The target is a DUF3572 domain-containing protein from Pseudomonadota.

Target sequence: MRDRDSNEDAEALALRALVWTLVEPDRAMRLLSVTGLEPHDLRARASDPTVLSAALGFLENHEPDLIACAESLGVKPEALVRAHAKLDQGEFEA

Starting minibinder sequence: SKIAEAKALYVQKKDILATAEIALVLHYDKLIQRVKDTAPKDKAKIKELERKKEEAKKELGKMAAQQYADHLENLEEIRRNN

Computed backbone of the complex, before any changes:
């Protein structure tokens, strides 16, 4: 079992979760307000683990959104929490 | 003004949806590259992923068109109420 594949899965899942968050306008605006990011930050840095971790953290702190996102993506909410933890571990390397 | 505020809000929503498209493309491009790296002869899978990417982009385009239509309706309503 290779942990390298697990990190790539976390990034892919986080990207799906980011898209899910952004396509609903009120949720997207809450994400930007809470994180302090702007749309240009997201466009330039969508693959950046820091941005992806912030998006998952936002969902983790809003349990109804976390559950709704997990349902939409076909995963358990715990998968989003694990992806957040994985990406959070890598933020300080940048 | 209410018109200026409505326009600023629409621009923000438009920027956010454009950002969602970038994230969507990144997601599919990562999946496609993984197939190219691990099973390069599986051209059927690559073609399937490219098709899914284009379908998802089309759905975002429908959302953008709906946002624009809603924006125009909102502007018209504001003007009628003035």
């Amino acid at each position: 079992m290779r942990d390298r594949d697990s990190n790539e899965d976390a990034e892919a899942l986080a990207l799906r979760a980011l898209v899910w968050t952004l396509v609903e306008p009120d949720r997207a605006m809450r994400l930007l307000s809470v994180t302090g990011l702007e749309p240009h930050d997201l466009r330039a840095r969508a693959s950046d683990p820091t941005v992806l971790s912030a998006a998952l953290g936002f969902l983790e702190n809003h349990e109804p959104d976390l559950i709704a996102c997990a349902e939409s993506l076909g995963v358990k909410p715990e998968a989003l929490v694990r992806a957040h933890a994985k990406l959070d571990q890598g933020e300080f390397e940048a | 003004s209410k018109i200026a505020e409505a326009k600023a809000l629409y621009v923000q929503k438009k920027d956010i949806l454009a950002t969602a498209e970038i994230a969507l493309v990144l997601h599919y491009d990562k999946l496609i590259q993984r197939v190219k790296d691990t099973a390069p002869k599986d051209k059927a899978k690559i073609k399937e992923l490219e098709r899914k990417k284009e379908e998802a982009k089309k759905e975002l385009g429908k959302m953008a068109a709906q946002q624009y239509a809603d924006h125009l309706e909102n502007l018209e309503e504001i003007r009628r109420n003035n």

All structures and outcomes described here were predicted by computation, and none was measured in an experiment.

## Round 1: A20M

With A20M, in the binder's first helix, predicted binding was far weaker. Ala20 had rested against target Leu22, and the methionine variant could not be placed reliably on the target. The helix probably lies too close to the target here to admit a long side chain.

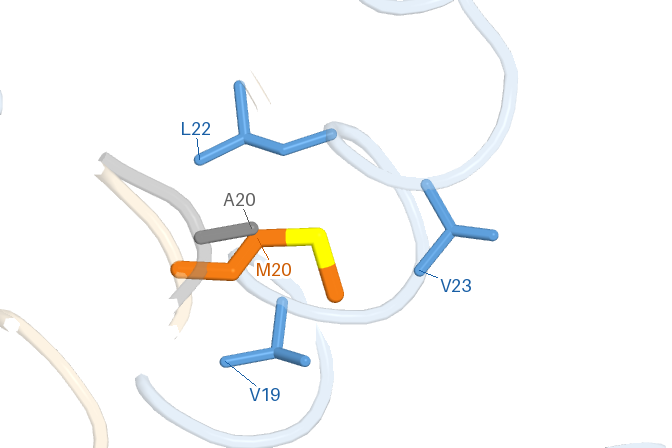
A20M, with the old side chain in gray, the new one in orange, and target Val19, Leu22 and Val23 in blue. Each close-up shows one of several predicted models, with close polar atoms joined by dashes; the description keeps to bonds found in a majority of the models.

## Round 2: Q12R

Computed binding went up sharply with Q12R. Gln12, early in the first helix, had touched target Met29, whereas arginine formed a salt bridge with target Glu38. Pairing a long, positive side chain with that acidic loop residue likely explains the gain. This variant became the parent, the design on which further substitutions were made.

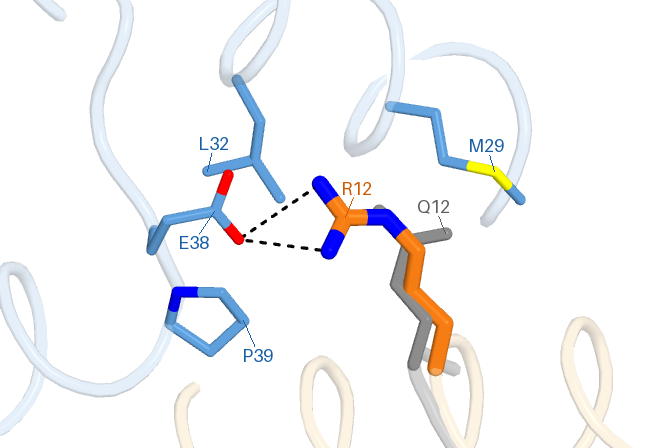
Q12R with target Met29, Leu32, Glu38 and Pro39.

## Round 3: H27I

H27I was computed to be unfavorable. His27 had contacted target Ala12, Leu15 and Arg16 and hydrogen-bonded to the Ala12 backbone. Isoleucine met target Leu15, Leu18, Val19 and Ala46 as the binder shifted position. Some contacts formed elsewhere, but others broke, including the bridge from binder Arg12 to target Glu38, so the cost may reflect the whole rearrangement.

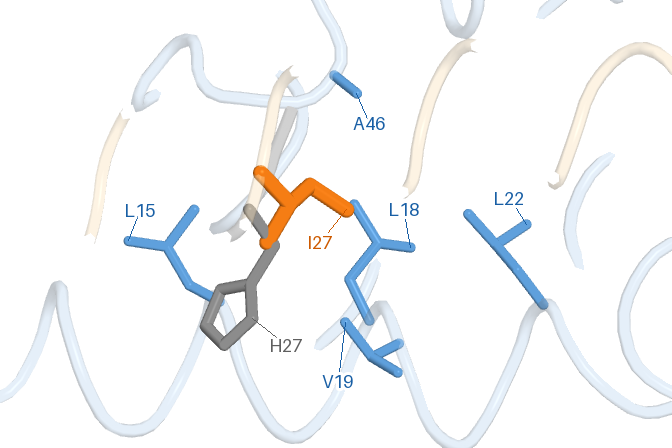
H27I, with the old binder laid onto the new pose, beside target Leu15, Leu18, Val19 and Ala46.

## Round 4: A23R

A23R sent computed binding steeply down. Ala23 had only grazed target Leu15, Leu18 and Val19, and arginine left no dependable bound arrangement. These hydrophobic neighbors probably could not compensate a charged group for the water it would shed on burial.

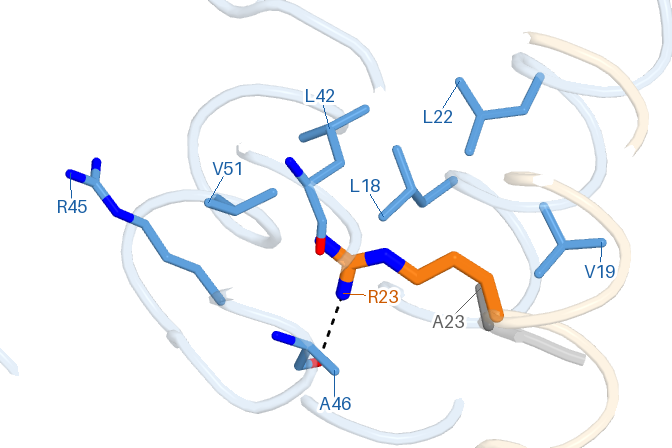
A23R among target Leu18, Val19, Leu22 and Leu42.

## Round 5: D15A

Predicted binding was weaker after D15A. Alanine preserved the contact that Asp15 had made with target Pro39 but gave up its salt bridge to target Arg43. With no other contact changing, the charge pair appeared to be the useful feature.

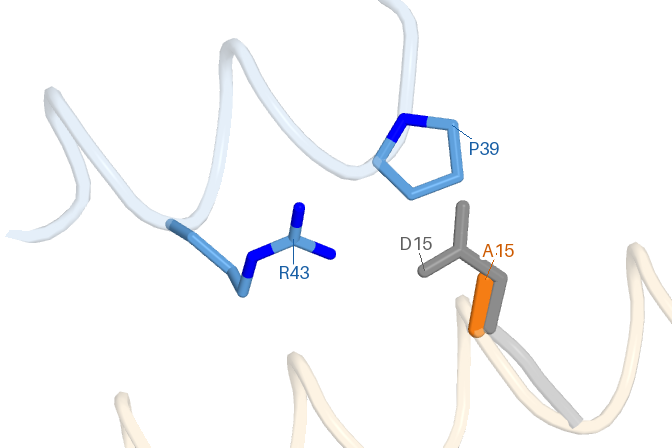
D15A beside target Pro39 and Arg43.

## Round 6: A23W

The substitution A23W was computed to be unfavorable. Reaching much farther than alanine, tryptophan touched target Leu15, Leu18, Arg45, Ala46, Val51 and Leu52 and hydrogen-bonded to the backbone of target Leu42. Nearby, binder Lys30 gained a salt bridge, while binder Leu26 and His27 each lost an interaction. The bulky ring may have crowded the site, since more contacts need not mean a better fit.

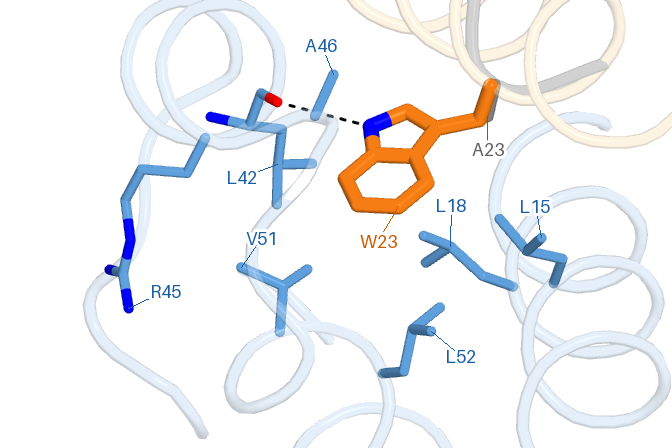
A23W with target Leu15, Leu18, Leu42, Val51 and Leu52.

## Round 7: A23K

For A23K, predicted binding was much weaker. In place of alanine's faint contact with target Leu15, Leu18 and Val19, lysine gave no trustworthy complex. Its resemblance to arginine suggested that this patch tolerated a long, positive side chain even less than a bulky, neutral one.

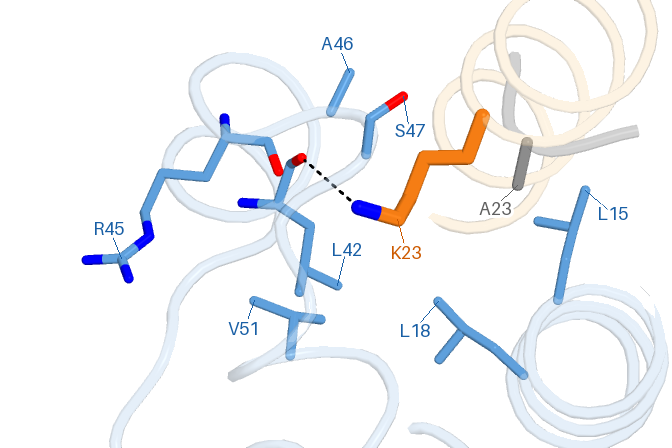
A23K near target Leu15, Leu18, Leu42 and Arg45.

## Round 8: R34Y

Computed binding went far down with R34Y. Arg34, at one end of the binding surface, had formed salt bridges with target Glu8 and Asp9. Tyrosine merely lay against target Asp5, and a new bridge from binder Lys30 to target Glu11 did not make up the difference. The acidic pair seemed to need a positive partner.

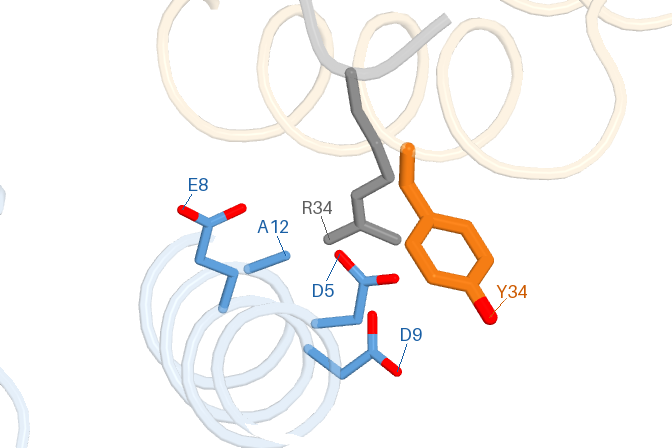
R34Y with target Asp5, Glu8, Asp9 and Ala12.

## Round 9: R34L

R34L weakened predicted binding. Leucine lost the bridges to target Glu8 and Asp9 and found no lasting contact of its own. Binder Lys30 took over the pairing with Asp9, which might explain why the penalty was smaller than with tyrosine.

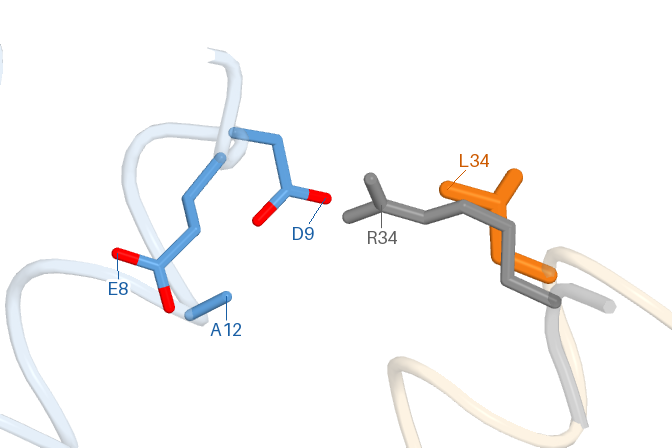
R34L with target Glu8, Asp9 and Ala12.

## Round 10: L26Y

With L26Y, computed binding went down. Leu26 had lain against target Leu15, Ala46 and Ser47, and tyrosine let go of Ala46. Binder His27 also lost its hydrogen bond, although binder Lys30 gained a bridge to target Glu11. The larger, rigid ring perhaps fitted less easily between the target's helix and loop.

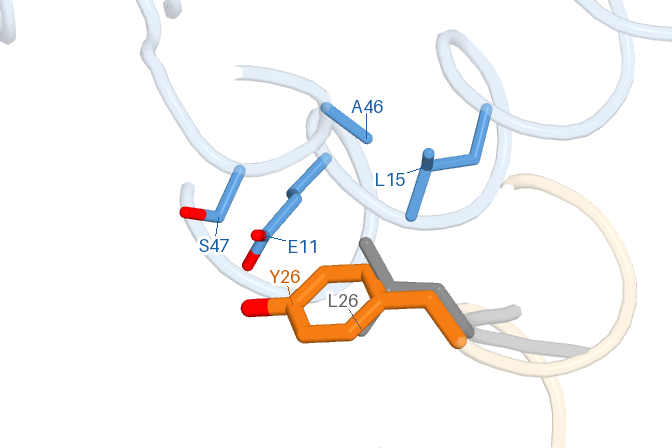
L26Y beside target Glu11, Leu15, Ala46 and Ser47.

## Round 11: L24A

L24A was computed to be favorable. Alanine still touched target Val19, as leucine had, while binder His27 lost its hydrogen bond to the backbone of target Ala12. These contacts do not explain the improvement, though a smaller side chain may have eased crowding. The new parent carried Q12R and L24A.

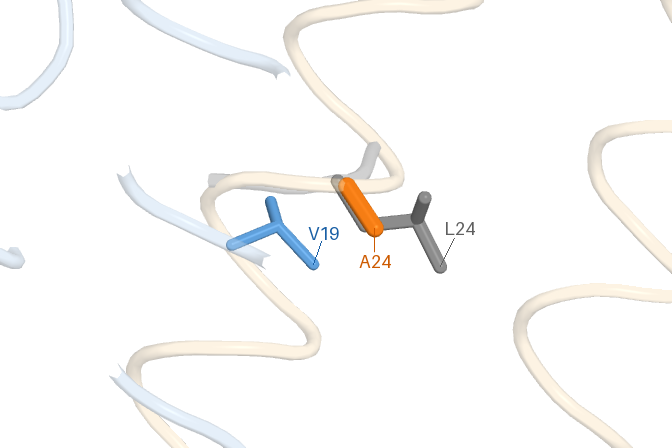
L24A next to target Val19.

## Round 12: K13M

Predicted binding became far weaker with K13M. Lys13 had spanned target Pro25 and Met29, but methionine kept only Pro25. Binder Ala24 also left target Val19, while binder Thr19 and Ala23 gained contacts. Lysine had made no salt bridge here, and these mixed changes leave the size of the loss unexplained.

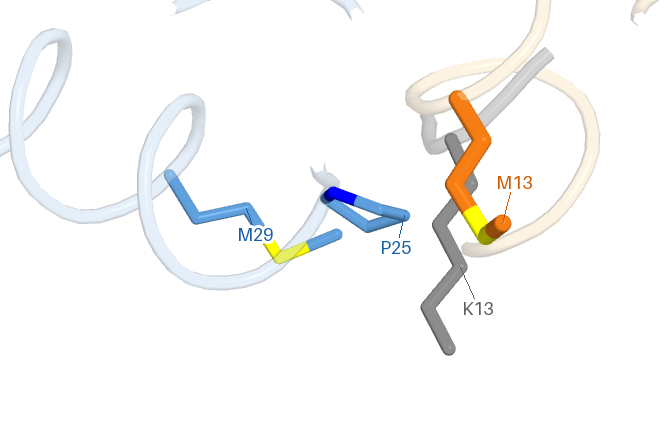
K13M with target Pro25 and Met29.

## Round 13: L17V

L17V was computed to be strongly unfavorable. Leu17 had reached target Val23, whereas valine held no consistent contact. Binder Lys13 and Ala24 lost contacts too, despite new hydrogen bonds elsewhere. Although both side chains are hydrophobic, valine is shorter and branches closer to the backbone, so it probably could not span the gap.

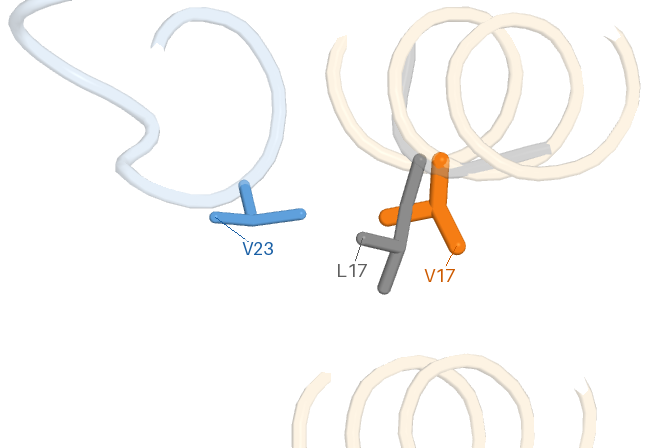
L17V next to target Val23.

## Round 14: A23R

When A23R was made in the parent carrying L24A, computed binding fell sharply. Alanine's glancing contact with target Leu15, Leu18 and Val19 again gave way to a complex that could not be modelled with confidence. Shrinking the neighboring binder residue had evidently not made arginine acceptable.

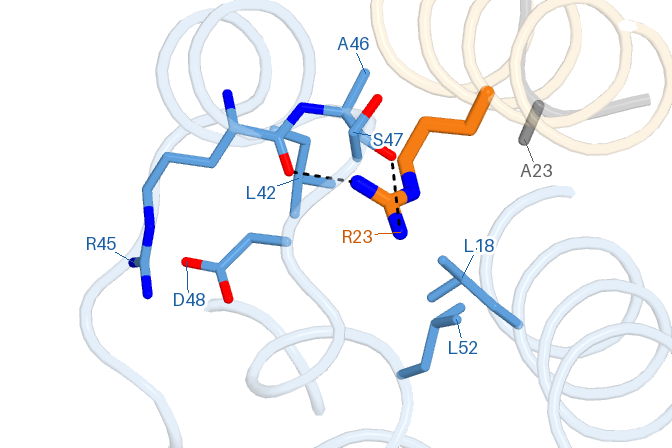
A23R with target Leu18, Leu42, Arg45 and Asp48.

## Round 15: A23I

Predicted binding was stronger with A23I. Where alanine had hardly reached the target, isoleucine settled against its Leu18, Val19 and Leu42. Binder Lys30 gained a hydrogen bond to target Ser47, while binder Leu26 withdrew from target Leu15 and Ala46. A medium-sized hydrophobic group seemed to fill the space without tryptophan's bulk or the charge of arginine and lysine. A23I joined Q12R and L24A in the parent.

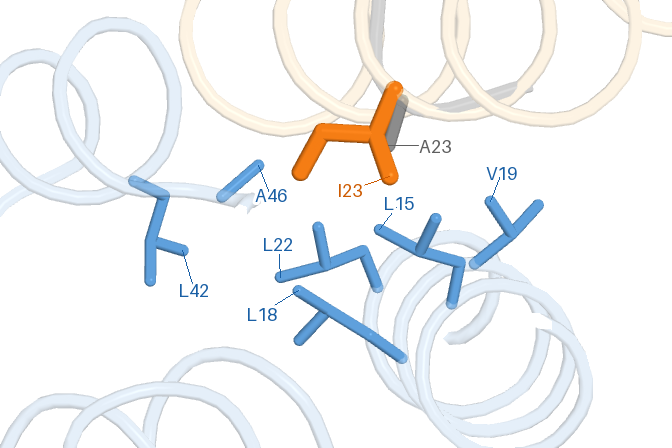
A23I among target Leu15, Leu18, Val19 and Leu42.

## Round 16: H27Y

H27Y left computed binding about the same. Tyrosine lay against target Ala12, Leu15 and Arg16, just as histidine had. Together with the earlier isoleucine result, this suggested that a flat ring suited the position. The parent kept His27.

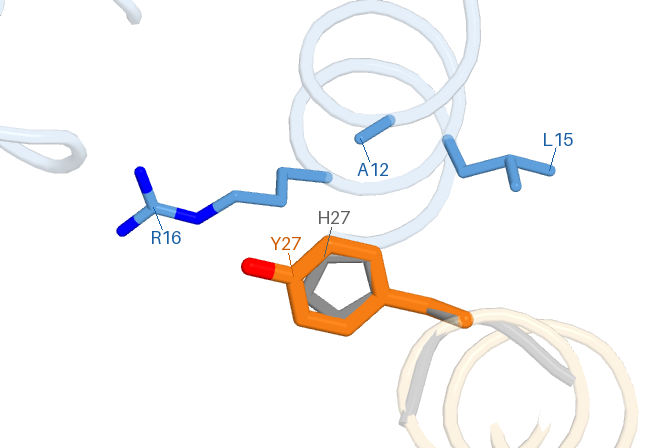
H27Y with target Ala12, Leu15 and Arg16.

## Round 17: I22W

I22W was computed to be roughly neutral. Both isoleucine and tryptophan contacted only target Arg43, so the added bulk apparently neither found a new partner nor got in the way. The substitution was not carried forward.

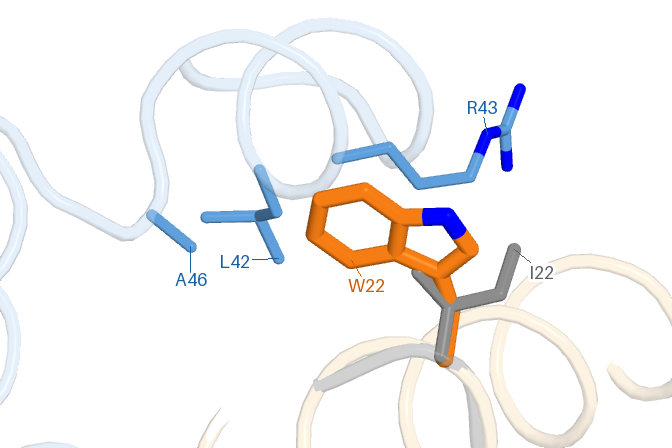
I22W beside target Leu42, Arg43 and Ala46.

## Round 18: I16F

After I16F, predicted binding was essentially unchanged. Phenylalanine retained isoleucine's contacts with target Ala28 and Leu32, and exchanged target Leu22 for Pro25, Met29 and Pro39. Among other changes, binder Arg12 lost its bridge to target Glu38. Gains and losses may have cancelled, and the parent kept Ile16.

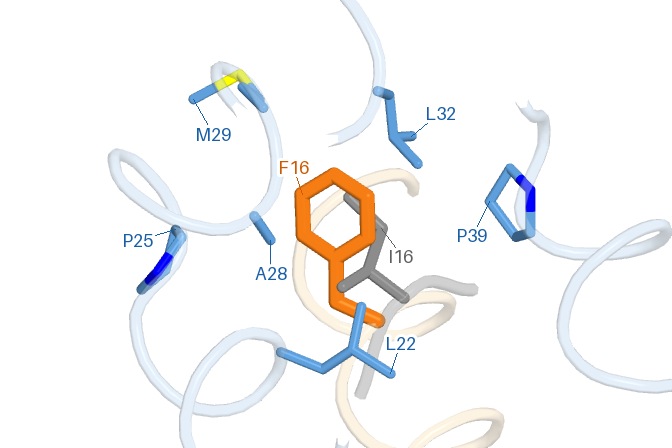
I16F with target Leu22, Pro25, Ala28, Met29, Leu32 and Pro39.

## The final design and what the target favors

The best design combined Q12R, A23I and L24A, and its predicted binding was far stronger than that of the starting sequence.

Final sequence: SKIAEAKALYVRKKDILATAEIIAVLHYDKLIQRVKDTAPKDKAKIKELERKKEEAKKELGKMAAQQYADHLENLEEIRRNN

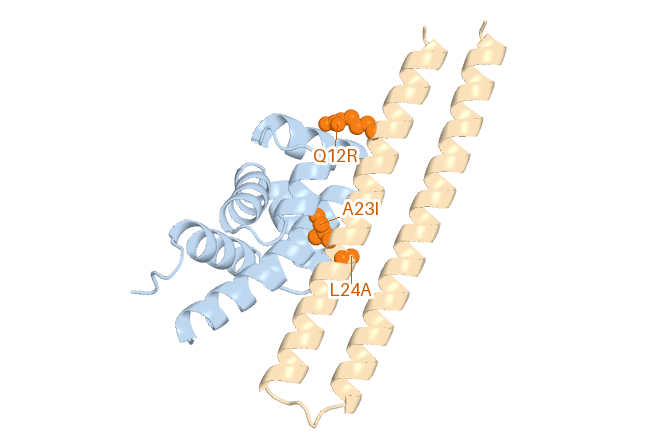
The final complex, with the target in pale blue, the binder in pale orange, and side chains that differ from the start as orange spheres.

The predictions favored a binder whose first helix offered a hydrophobic center flanked by charges complementary to the target's. In the center, size mattered. Binder position 23 did best with a medium hydrophobic side chain against target Leu18, Val19 and Leu42, and position 17 with leucine's reach toward target Val23. Small alanines were preferred at binder positions 20 and 24, facing target Leu22 and Val19.

On the flanks, the predictions favored binder Arg12 opposite target Glu38, binder Asp15 opposite target Arg43, and binder Arg34 opposite target Glu8 and Asp9. They also preferred the binder's Lys13 to methionine and its Leu26 to tyrosine. Histidine and tyrosine served about equally at binder position 27, while positions 16 and 22 accepted larger aromatic residues without benefit.

The changes to avoid in the binder, according to these predictions, were a positive charge or a very large ring at position 23, a long side chain at 20, valine at 17, isoleucine at 27, and removal of the charges at 15 and 34.